This site posed a mixed chemical problem. It offered a binder small greasy patches and aromatic rings, but set them among side chains of both charges, so a binder had to bury oily surface without leaving charges unpaired or placing like beside like. The target was a DUF3343 domain-containing protein from Actinomycetota, and the binder was an antibody Fv with a heavy chain (HC) and a light chain (LC). Structures and outcomes alike were computed, not measured: every effect on binding came from a structure prediction model's own scoring of the interface. Whether any of these designs really binds is unknown.

Target sequence: MLFKSGWRNQQTKENLVQDYSVVTFYSTHHALKAEKVLKKEVEILVVPVPRSISANCGIALKFPTSEAKKTEEILARNRVAFEGIFPWPNG

Starting design, HC and LC: VH: EVKLQESGGGLVQPGGSMKLSCVASGFTFSSKHMSWVRQSPEKGLEWVAEIKPKSLNYATHYAESVKGKFIISRDDSKSRLYLQMNSLRAEDTGIYYCVLEDIRRLIFDYWGQGTSVTVSS VL: DIQLTQSPAFMAASPGEKVTITCSVSSSDIDYYLHWYQQKSETSPKPWIYGTSNLASGVPVRFSGSGSGTSYSLTISSMEAEDAATYYCQQSDPAPLTFGGGTKLEIK

A model of the two together, with the target as the first chain:
Amino acid sequence: MLFKSGWRNQQTKENLVQDYSVVTFYSTHHALKAEKVLKKEVEILVVPVPRSISANCGIALKFPTSEAKKTEEILARNRVAFEGIFPWPNG
Amino acid sequence: EVKLQESGGGLVQPGGSMKLSCVASGFTFSSKHMSWVRQSPEKGLEWVAEIKPKSLNYATHYAESVKGKFIISRDDSKSRLYLQMNSLRAEDTGIYYCVLEDIRRLIFDYWGQGTSVTVSS
Amino acid sequence: DIQLTQSPAFMAASPGEKVTITCSVSSSDIDYYLHWYQQKSETSPKPWIYGTSNLASGVPVRFSGSGSGTSYSLTISSMEAEDAATYYCQQSDPAPLTFGGGTKLEIK
């Protein structure tokens, strides 16, 4: 089936479509602490860790990639340890 | 390669002042959380002070034992961390380490070799 | 402030012996997030185990960490001469950051 080349050009060239990232944690407790401190400042969603990402805890937090620096700063400010921030897999 | 090198230690009399310096290389200093940790035979390892990067308004925090006496500061343009120590007493004697915190793991990843401070008459 | 009490303060072990050192915490608020450092004579401490059970880079697999609540341990499954050092536990949340008093481990 034909796909929209204009849509694809718009995504790759201008990066106008919202990209998402996911933050992973060492434990469920860290994930829950992170959710508590992030939810009032960042649009987050609790998600299973994608299969492409290795993590010690099976749950992660998904958020807009544009918020990654803010997310990291909030976690550091509140002393919530995390494993890493990764692109959310598309597809 | 991450390197941290402290300087400025030595012998000082009680009530005196001393300023420690730490030069950093091998990483983007301006984005990092930095601390001082000291070590003495009597008290072991003791966290002293932290200073956050510009993105967190250079916020500082101090151990209660040094609050009001010590001032942590940084010069991002020179990649230097400082500790101004005032009203020094014998219990401030020890080796002072410049340390880099890994904010993801909340562990002190890299330590300098330390500079010795002796407060004695 | 969270107080960390290490036990024993001193011990010696023969090559091949299992070694366990403990860190007792005055409050269970630290949530599985306790670190260990190794310090050899005349050197600064090095990260050894972070987040209770994760080995730092380059740490031999004979080391392991465990614990929860108020009791944490570092274990060496088979003592080697190079493992002689002082080991410190550290909690990094809540503030202020505090360290244990150290366990000096010697080879027999």
């Amino acid at each position: 089936m034909l796909f929209k080349s204009g849509w694809r050009n718009q995504q790759t060239k201008e990066n106008l479509v919202q990209d998402y990232s996911v933050v992973t944690f060492y434990s469920t407790h860290h994930a829950l602490k992170a959710e508590k401190v992030l939810k009032k400042e960042v649009e987050i969603l609790v998600v299973p860790v994608p299969r492409s990402i290795s993590a010690n805890c099976g749950i992660a937090l998904k958020f807009p990639t544009s918020e990654a620096k803010k997310t990291e700063e909030i976690l550091a400010r509140n002393r919530v340890a995390f494993e890493g921030i990764f692109p959310w897999p598309n597809g | 390669e991450v390197k941290l090198q402290e300087s400025g230690g030595g012998l000082v009399q009680p009530g005196g002042s001393m300023k420690l310096s730490c030069v950093a290389s091998g990483f983007t200093f301006s984005s990092k959380h930095m601390s001082w940790v000291r070590q003495s035979p009597e008290k072991g390892l003791e966290w002293v002070a932290e200073i956050k990067p510009k993105s967190l308004n250079y916020a500082t925090h101090y151990a209660e034992s040094v609050k009001g006496k010590f001032i942590i500061s940084r010069d991002d343009s020179k990649s230097r961390l400082y500790l101004q120590m005032n009203s020094l007493r014998a219990e401030d004697t020890g080796i002072y380490y410049c340390v880099l915190e890994d904010i993801r793991r909340l562990i002190f990843d890299y330590w300098g070799q330390g500079t010795s401070v002796t407060v004695s008459s | 402030d969270i107080q960390l009490t290490q036990s024993p303060a001193f011990m010696a072990a023969s090559p091949g012996e299992k070694v366990t050192i403990t860190c007792s915490v005055s409050s269970s608020d630290i949530d599985y997030y306790l670190h260990w450092y190794q310090q050899k004579s005349e050197t600064s401490p090095k990260p050894w185990i972070y987040g209770t059970s994760n080995l730092a880079s380059g740490v031999p697999v004979r080391f392991s960490g465990s614990g929860s609540g108020t009791s944490y341990s570092l274990t060496i499954s088979s003592m080697e001469a190079e493992d002689a050092a002082t080991y410190y536990c550290q909690q990094s949340d809540p503030a202020p950051l505090t360290f244990g008093g150290g366990t000096k481990l010697e080879i027999k």

Residues are numbered sequentially along each chain, not by an antibody scheme.

In the starting model, three CDR-H3 residues lay at the centre. HC R104 packed on target F82 and hydrogen-bonded to the backbone of E83, while its own backbone paired with that of F82. HC E101 formed a salt bridge with target R79, and HC L106 packed on R79 and A81. From the light chain, LC Y33 packed on target Y26, H30 and A81, and LC D31 and D93 formed salt bridges with K33. This was the first incumbent.

## Variant 1: HC R105Y and LC L97Y

Provided both substitutions were present, the binder's hold on the target was predicted to loosen, so the incumbent stayed. HC R105, in CDR-H3, had only grazed target Y26 and F82, and LC L97, in CDR-L3, had only grazed R79. The model placed neither tyrosine reliably. With so little contact to lose, the contacts did not explain the result.

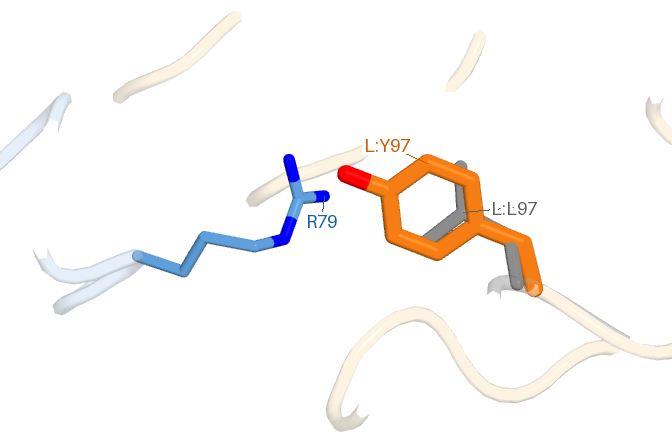
LC L97Y near target R79, with the old side chain in gray, the new one in orange and the target in blue, laid onto the earlier design's pose. The close-ups each come from a single predicted structure, whose polar contacts are dashed; the discussion ignores those that don't recur across predictions.

## Variant 2: HC R104N and LC S92R

The takeaway for this pair: predicted binding deteriorated, and the incumbent was kept. HC R104 had packed on target F82 and reached the backbone of E83. LC S92, in CDR-L3, had made a hydrogen bond to R79 through its own backbone. Neither replacement had a dependable modelled position. Asparagine is shorter than arginine and uncharged, so it probably could not cover the same ground, though LC S92R may have contributed too.

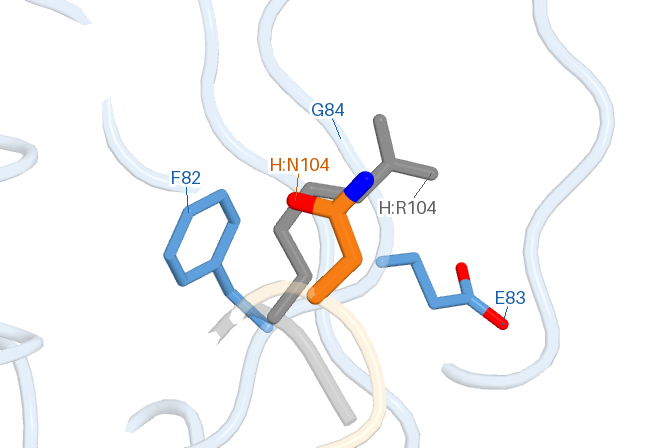
HC R104N near target F82, E83 and G84, laid onto the earlier design's pose.

## Variant 3: HC R104E and LC Y33D

Owing to these two substitutions, the complex was predicted to weaken, and the incumbent remained. HC R104 had the contacts with F82 and E83 already described, and LC Y33, in CDR-L1, packed on target Y26, H30 and A81. Neither new acid was confidently placed. A likely reason is that glutamate put a negative charge near acidic E83, but the loss of the LC Y33 ring could matter as much.

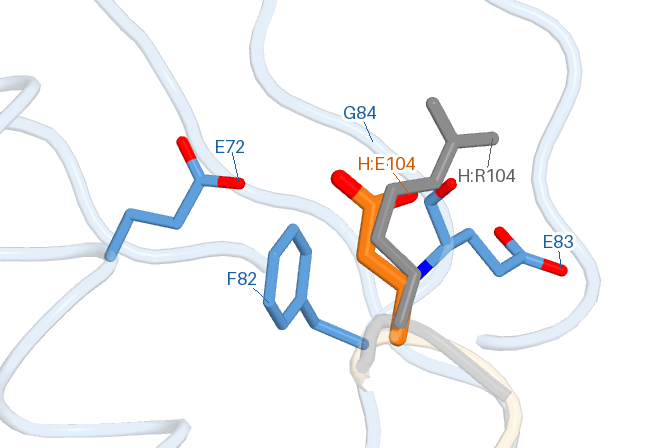
HC R104E near target E72, F82, E83 and G84, laid onto the earlier design's pose.

## Variant 4: HC I103D and LC Y33F

Swapping in this pair left the binder a stronger predicted binder of the target, and the variant became the incumbent. HC I103, in CDR-H3, had packed on target E72 and A76; its aspartate replacement only brushed F82. LC F33 kept all of the tyrosine's packing on Y26, H30 and A81. The ring contacts evidently did not need the hydroxyl, but the contacts did not show where the gain came from.

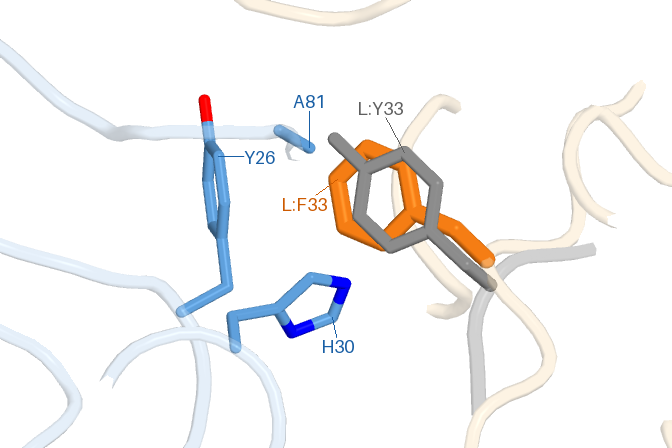
LC Y33F near target Y26, H30 and A81.

## Variant 5: LC F33A and LC D93G

Provided both substitutions were present, the binder's hold was predicted to loosen greatly, and the incumbent stood. LC F33 had packed on target Y26, H30 and A81, while LC D93, in CDR-L3, had formed a salt bridge with K33. The model could not settle either replacement. Together they removed an aromatic ring and a negative charge, which probably explains the large drop without dividing the blame.

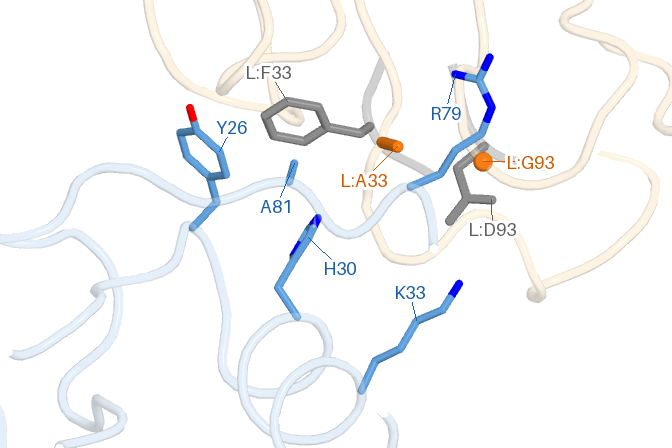
LC F33A and LC D93G near target Y26, H30, K33, R79 and A81.

## Variant 6: HC S55Y and LC L97H

The takeaway here: predicted binding held steady, and the incumbent was retained. HC S55, in CDR-H2, had only skimmed target E73, whereas Y55 packed on it. LC L97 had packed on R79, and H97 touched it only lightly. One contact grew as the other shrank, so the two may have offset each other.

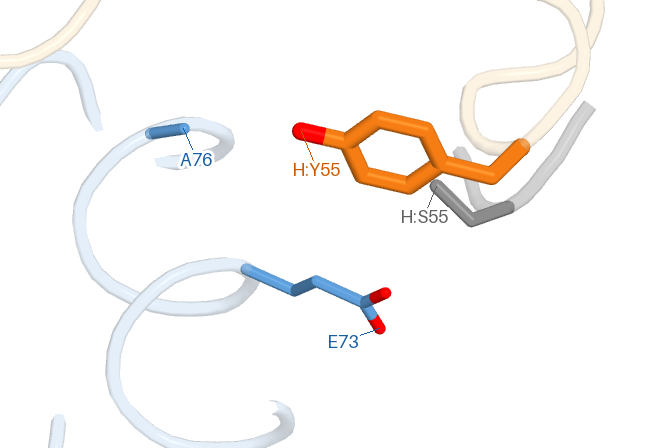
HC S55Y near target E73 and A76.

## Variant 7: HC E50L and HC K52M

Owing to these CDR-H2 substitutions, the complex was predicted to strengthen, and the variant became the incumbent. HC E50 had formed a salt bridge with target R79; L50 made only slight contact there. HC K52 had placed a positive charge close to the positive R79, whereas M52 packed on R77 and R79. HC L56 also gained packing on A76. Removing the like charge plausibly helped, though the two substitutions were not tested apart.

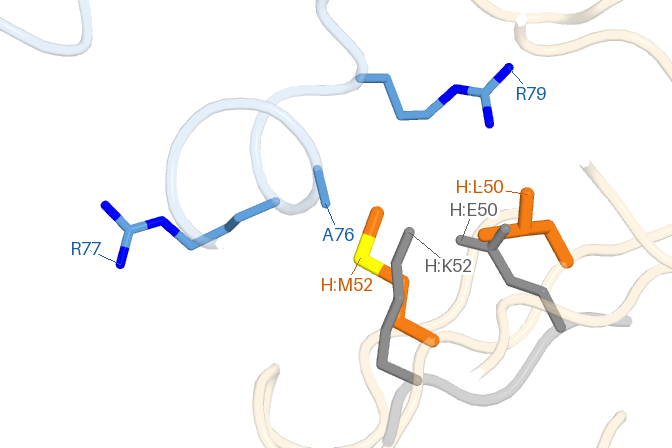
HC K52M and HC E50L near target A76, R77 and R79.

## Variant 8: HC L106Y and LC N54G

Swapping in this pair left the binder a weaker predicted binder, so the incumbent stayed. HC Y106, in CDR-H3, still packed on target R79 and A81, as L106 had. LC N54, in CDR-L2, lost its faint contact with Y26 and N56 on becoming glycine, while HC R105 gained packing on Y26. These contacts did not account for the decline.

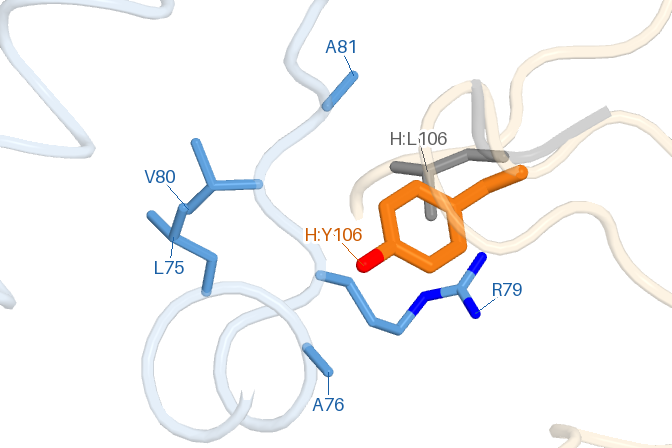
HC L106Y near target L75, A76, R79, V80 and A81.

## Variant 9: HC D102N, HC D103I and LC D93E

Provided all three substitutions were present, the binder's hold was predicted to tighten, and the variant became the incumbent. HC residue 102 had no steady target contact before or after. HC I103 regained the packing on target E72 and A76. LC E93 kept the salt bridge with K33 and added a hydrogen bond to H30. HC S55 also hydrogen-bonded to E73, while HC M52 lost its packing on R79 and HC L56 its packing on A76. Glutamate preserved the negative charge facing K33, which probably suited the site, but the gain belonged to the trio.

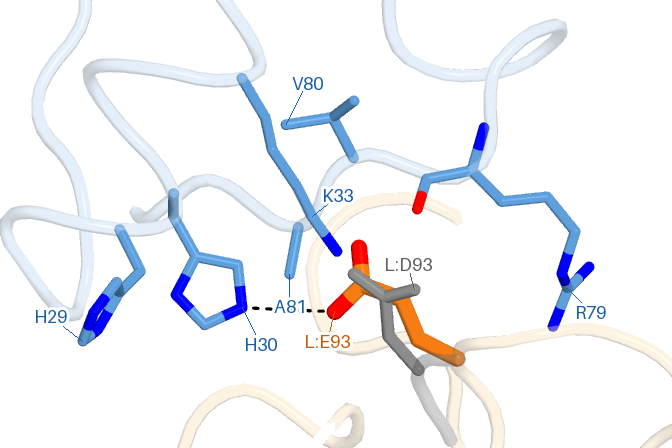
LC D93E near target H29, H30, K33, R79, V80 and A81.

## Variant 10: LC P94I and LC A95V

The takeaway for this CDR-L3 pair: predicted binding improved, and the variant became the incumbent. LC residue 94 made no steady target contact as proline or as isoleucine. LC A95 had made none either, and V95 gained only a light touch on R79. So small a change in contacts did not explain the improvement.

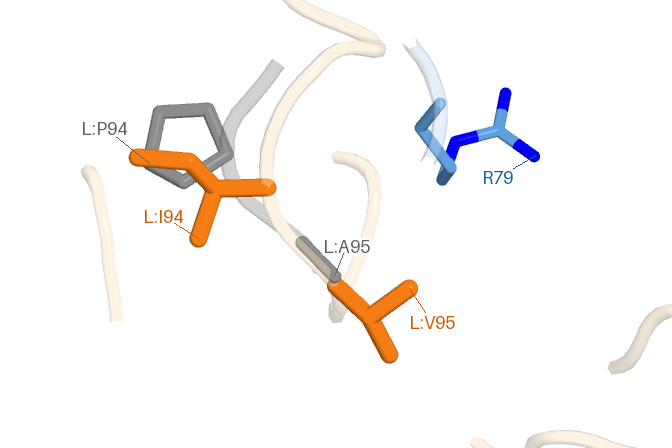
LC A95V and LC P94I near target R79.

## Variant 11: LC I30P and LC S92Q

Owing to this pair, the complex was predicted to stay about as strong as before, and the incumbent was kept. LC P30, in CDR-L1, packed on target H29, which I30 had only grazed. LC Q92 kept the hydrogen bond to R79. Because that bond came from the binder's backbone, the change of side chain could plausibly be tolerated. HC L106 also gained packing on V80.

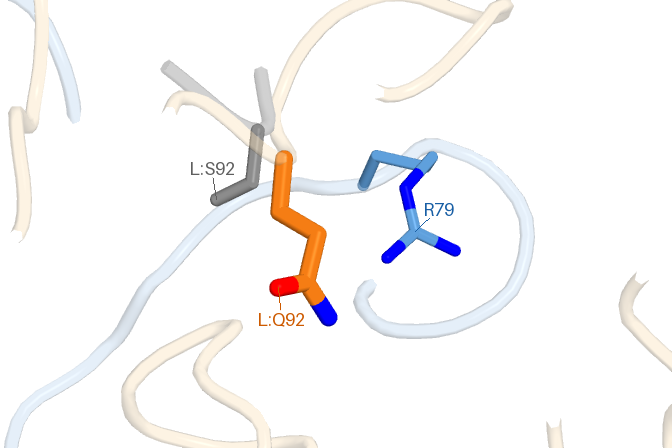
LC S92Q near target R79.

## Variant 12: HC R104Q, HC L106P and LC F33Y

Swapping in these three left the binder a far weaker predicted binder, and the incumbent stayed. HC Q104 lost the contacts with target F82 and E83 and packed on Y26 instead. HC P106 barely met R79, and LC Y33 only grazed H29, H30 and K33. The whole pose shifted, and HC H33, HC I103 and LC Y50 lost their packing on A76, E72 and Y26 respectively. LC Y33 had packed well in the original pose, so its poor contacts here may reflect the shift, not the tyrosine itself.

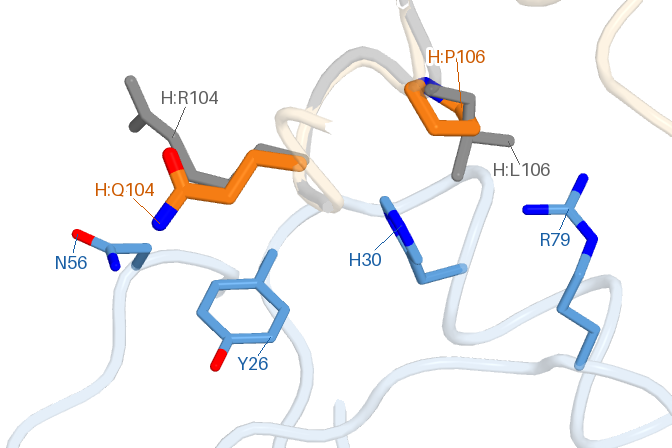
HC R104Q and HC L106P near target Y26, H30, N56 and R79, with the old binder laid onto the new pose.

## Variant 13: HC L106Y and LC S92W

Provided both substitutions were present, the binder's hold was predicted to loosen severely, so the incumbent remained. HC L106 had packed on target R79 and A81, and the backbone of LC S92 had hydrogen-bonded to R79. Neither aromatic replacement was placed with confidence. Two bulky rings near R79 may have been hard to fit, but their effects could not be separated.

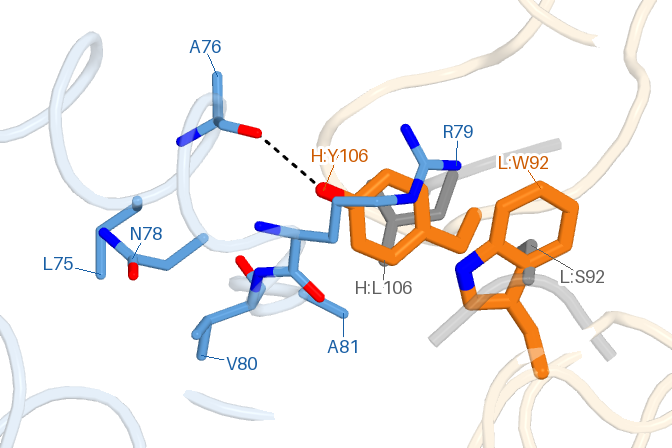
HC L106Y and LC S92W near target L75, A76, N78, R79, V80 and A81.

## Variant 14: HC E101H and LC N54E

The takeaway here: predicted binding deteriorated sharply, and the incumbent stood. HC E101, in CDR-H3, had formed a salt bridge with target R79, while LC N54 had only touched Y26. Neither new side chain had a trustworthy position. Histidine cannot supply the negative charge that paired with R79, which is a likely cause, although LC N54E came with it.

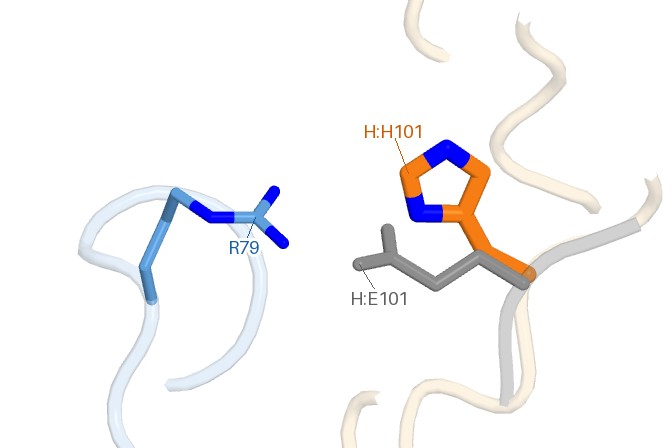
HC E101H near target R79, laid onto the earlier design's pose.

## Variant 15: HC L50H and LC L97F

Owing to this pair, the complex was predicted to remain about as strong as before, and the incumbent was not replaced. HC H50 hydrogen-bonded to target R79 and packed on it, where L50 had barely reached. LC F97 packed on R79 just as L97 had. LC E93 gained hydrogen bonds to H29 and K33, and HC L106 gained packing on V80, but the LC S92 backbone bond to R79 disappeared. Gains and losses may have balanced.

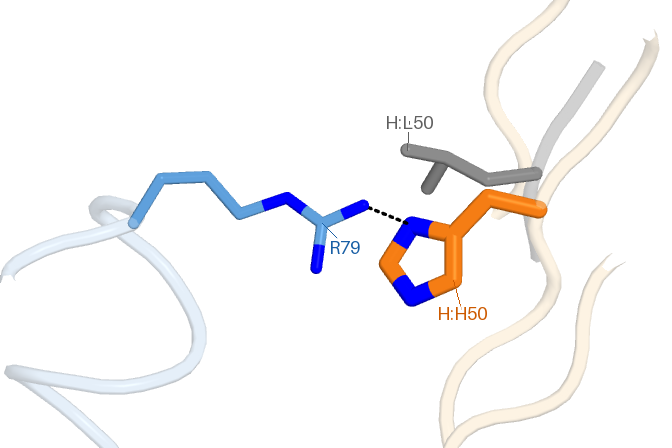
HC L50H near target R79.

## What this target wants from a binder

The best design overall was the incumbent set by variant 10, predicted to bind far better than the start.

Final design, HC and LC: VH: EVKLQESGGGLVQPGGSMKLSCVASGFTFSSKHMSWVRQSPEKGLEWVALIMPKSLNYATHYAESVKGKFIISRDDSKSRLYLQMNSLRAEDTGIYYCVLENIRRLIFDYWGQGTSVTVSS VL: DIQLTQSPAFMAASPGEKVTITCSVSSSDIDYFLHWYQQKSETSPKPWIYGTSNLASGVPVRFSGSGSGTSYSLTISSMEAEDAATYYCQQSEIVPLTFGGGTKLEIK

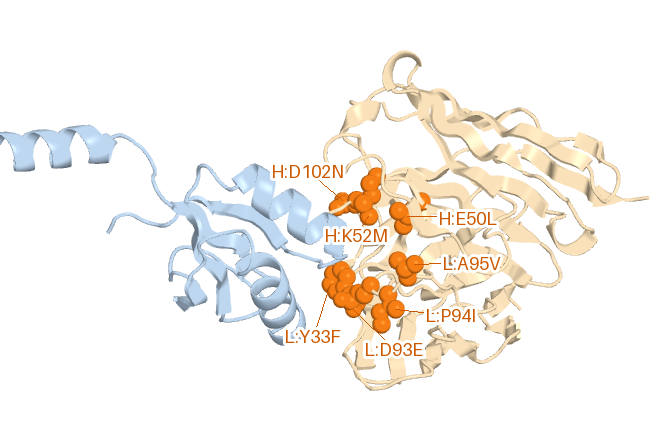
The whole final complex, with the target in pale blue, the binder in pale orange and the side chains that differ from the start as orange spheres.

The predictions favored a long, positive arginine at HC 104, reaching target F82 and E83; asparagine, glutamate and glutamine there all came in weaker variants, though always with other changes. They favored an acid at HC 101 facing R79, and leucine at HC 106 packing on R79 and A81, since tyrosine twice and proline once accompanied losses.

At LC 33 they favored an aromatic ring against Y26, H30 and A81. Phenylalanine served well and tyrosine made the same contacts at the start, while aspartate and alanine came with declines. At LC 93 they favored an acid near K33 and H30; glycine appeared only in a much weaker pair.

Elsewhere the lessons were softer. HC 103 suited isoleucine in the final design, yet aspartate was also part of an improvement. HC 52 seemed better without a positive charge near R79. LC 92 contributed through its backbone and accepted glutamine, whereas arginine and tryptophan came with losses. HC 50, HC 55 and LC 97 tolerated several side chains.

The main things to avoid were positive charge crowding R79, loss of the acids that face R79 and K33, and loss of the ring at LC 33. Most substitutions were tested together, so these remain predicted preferences, not proven rules.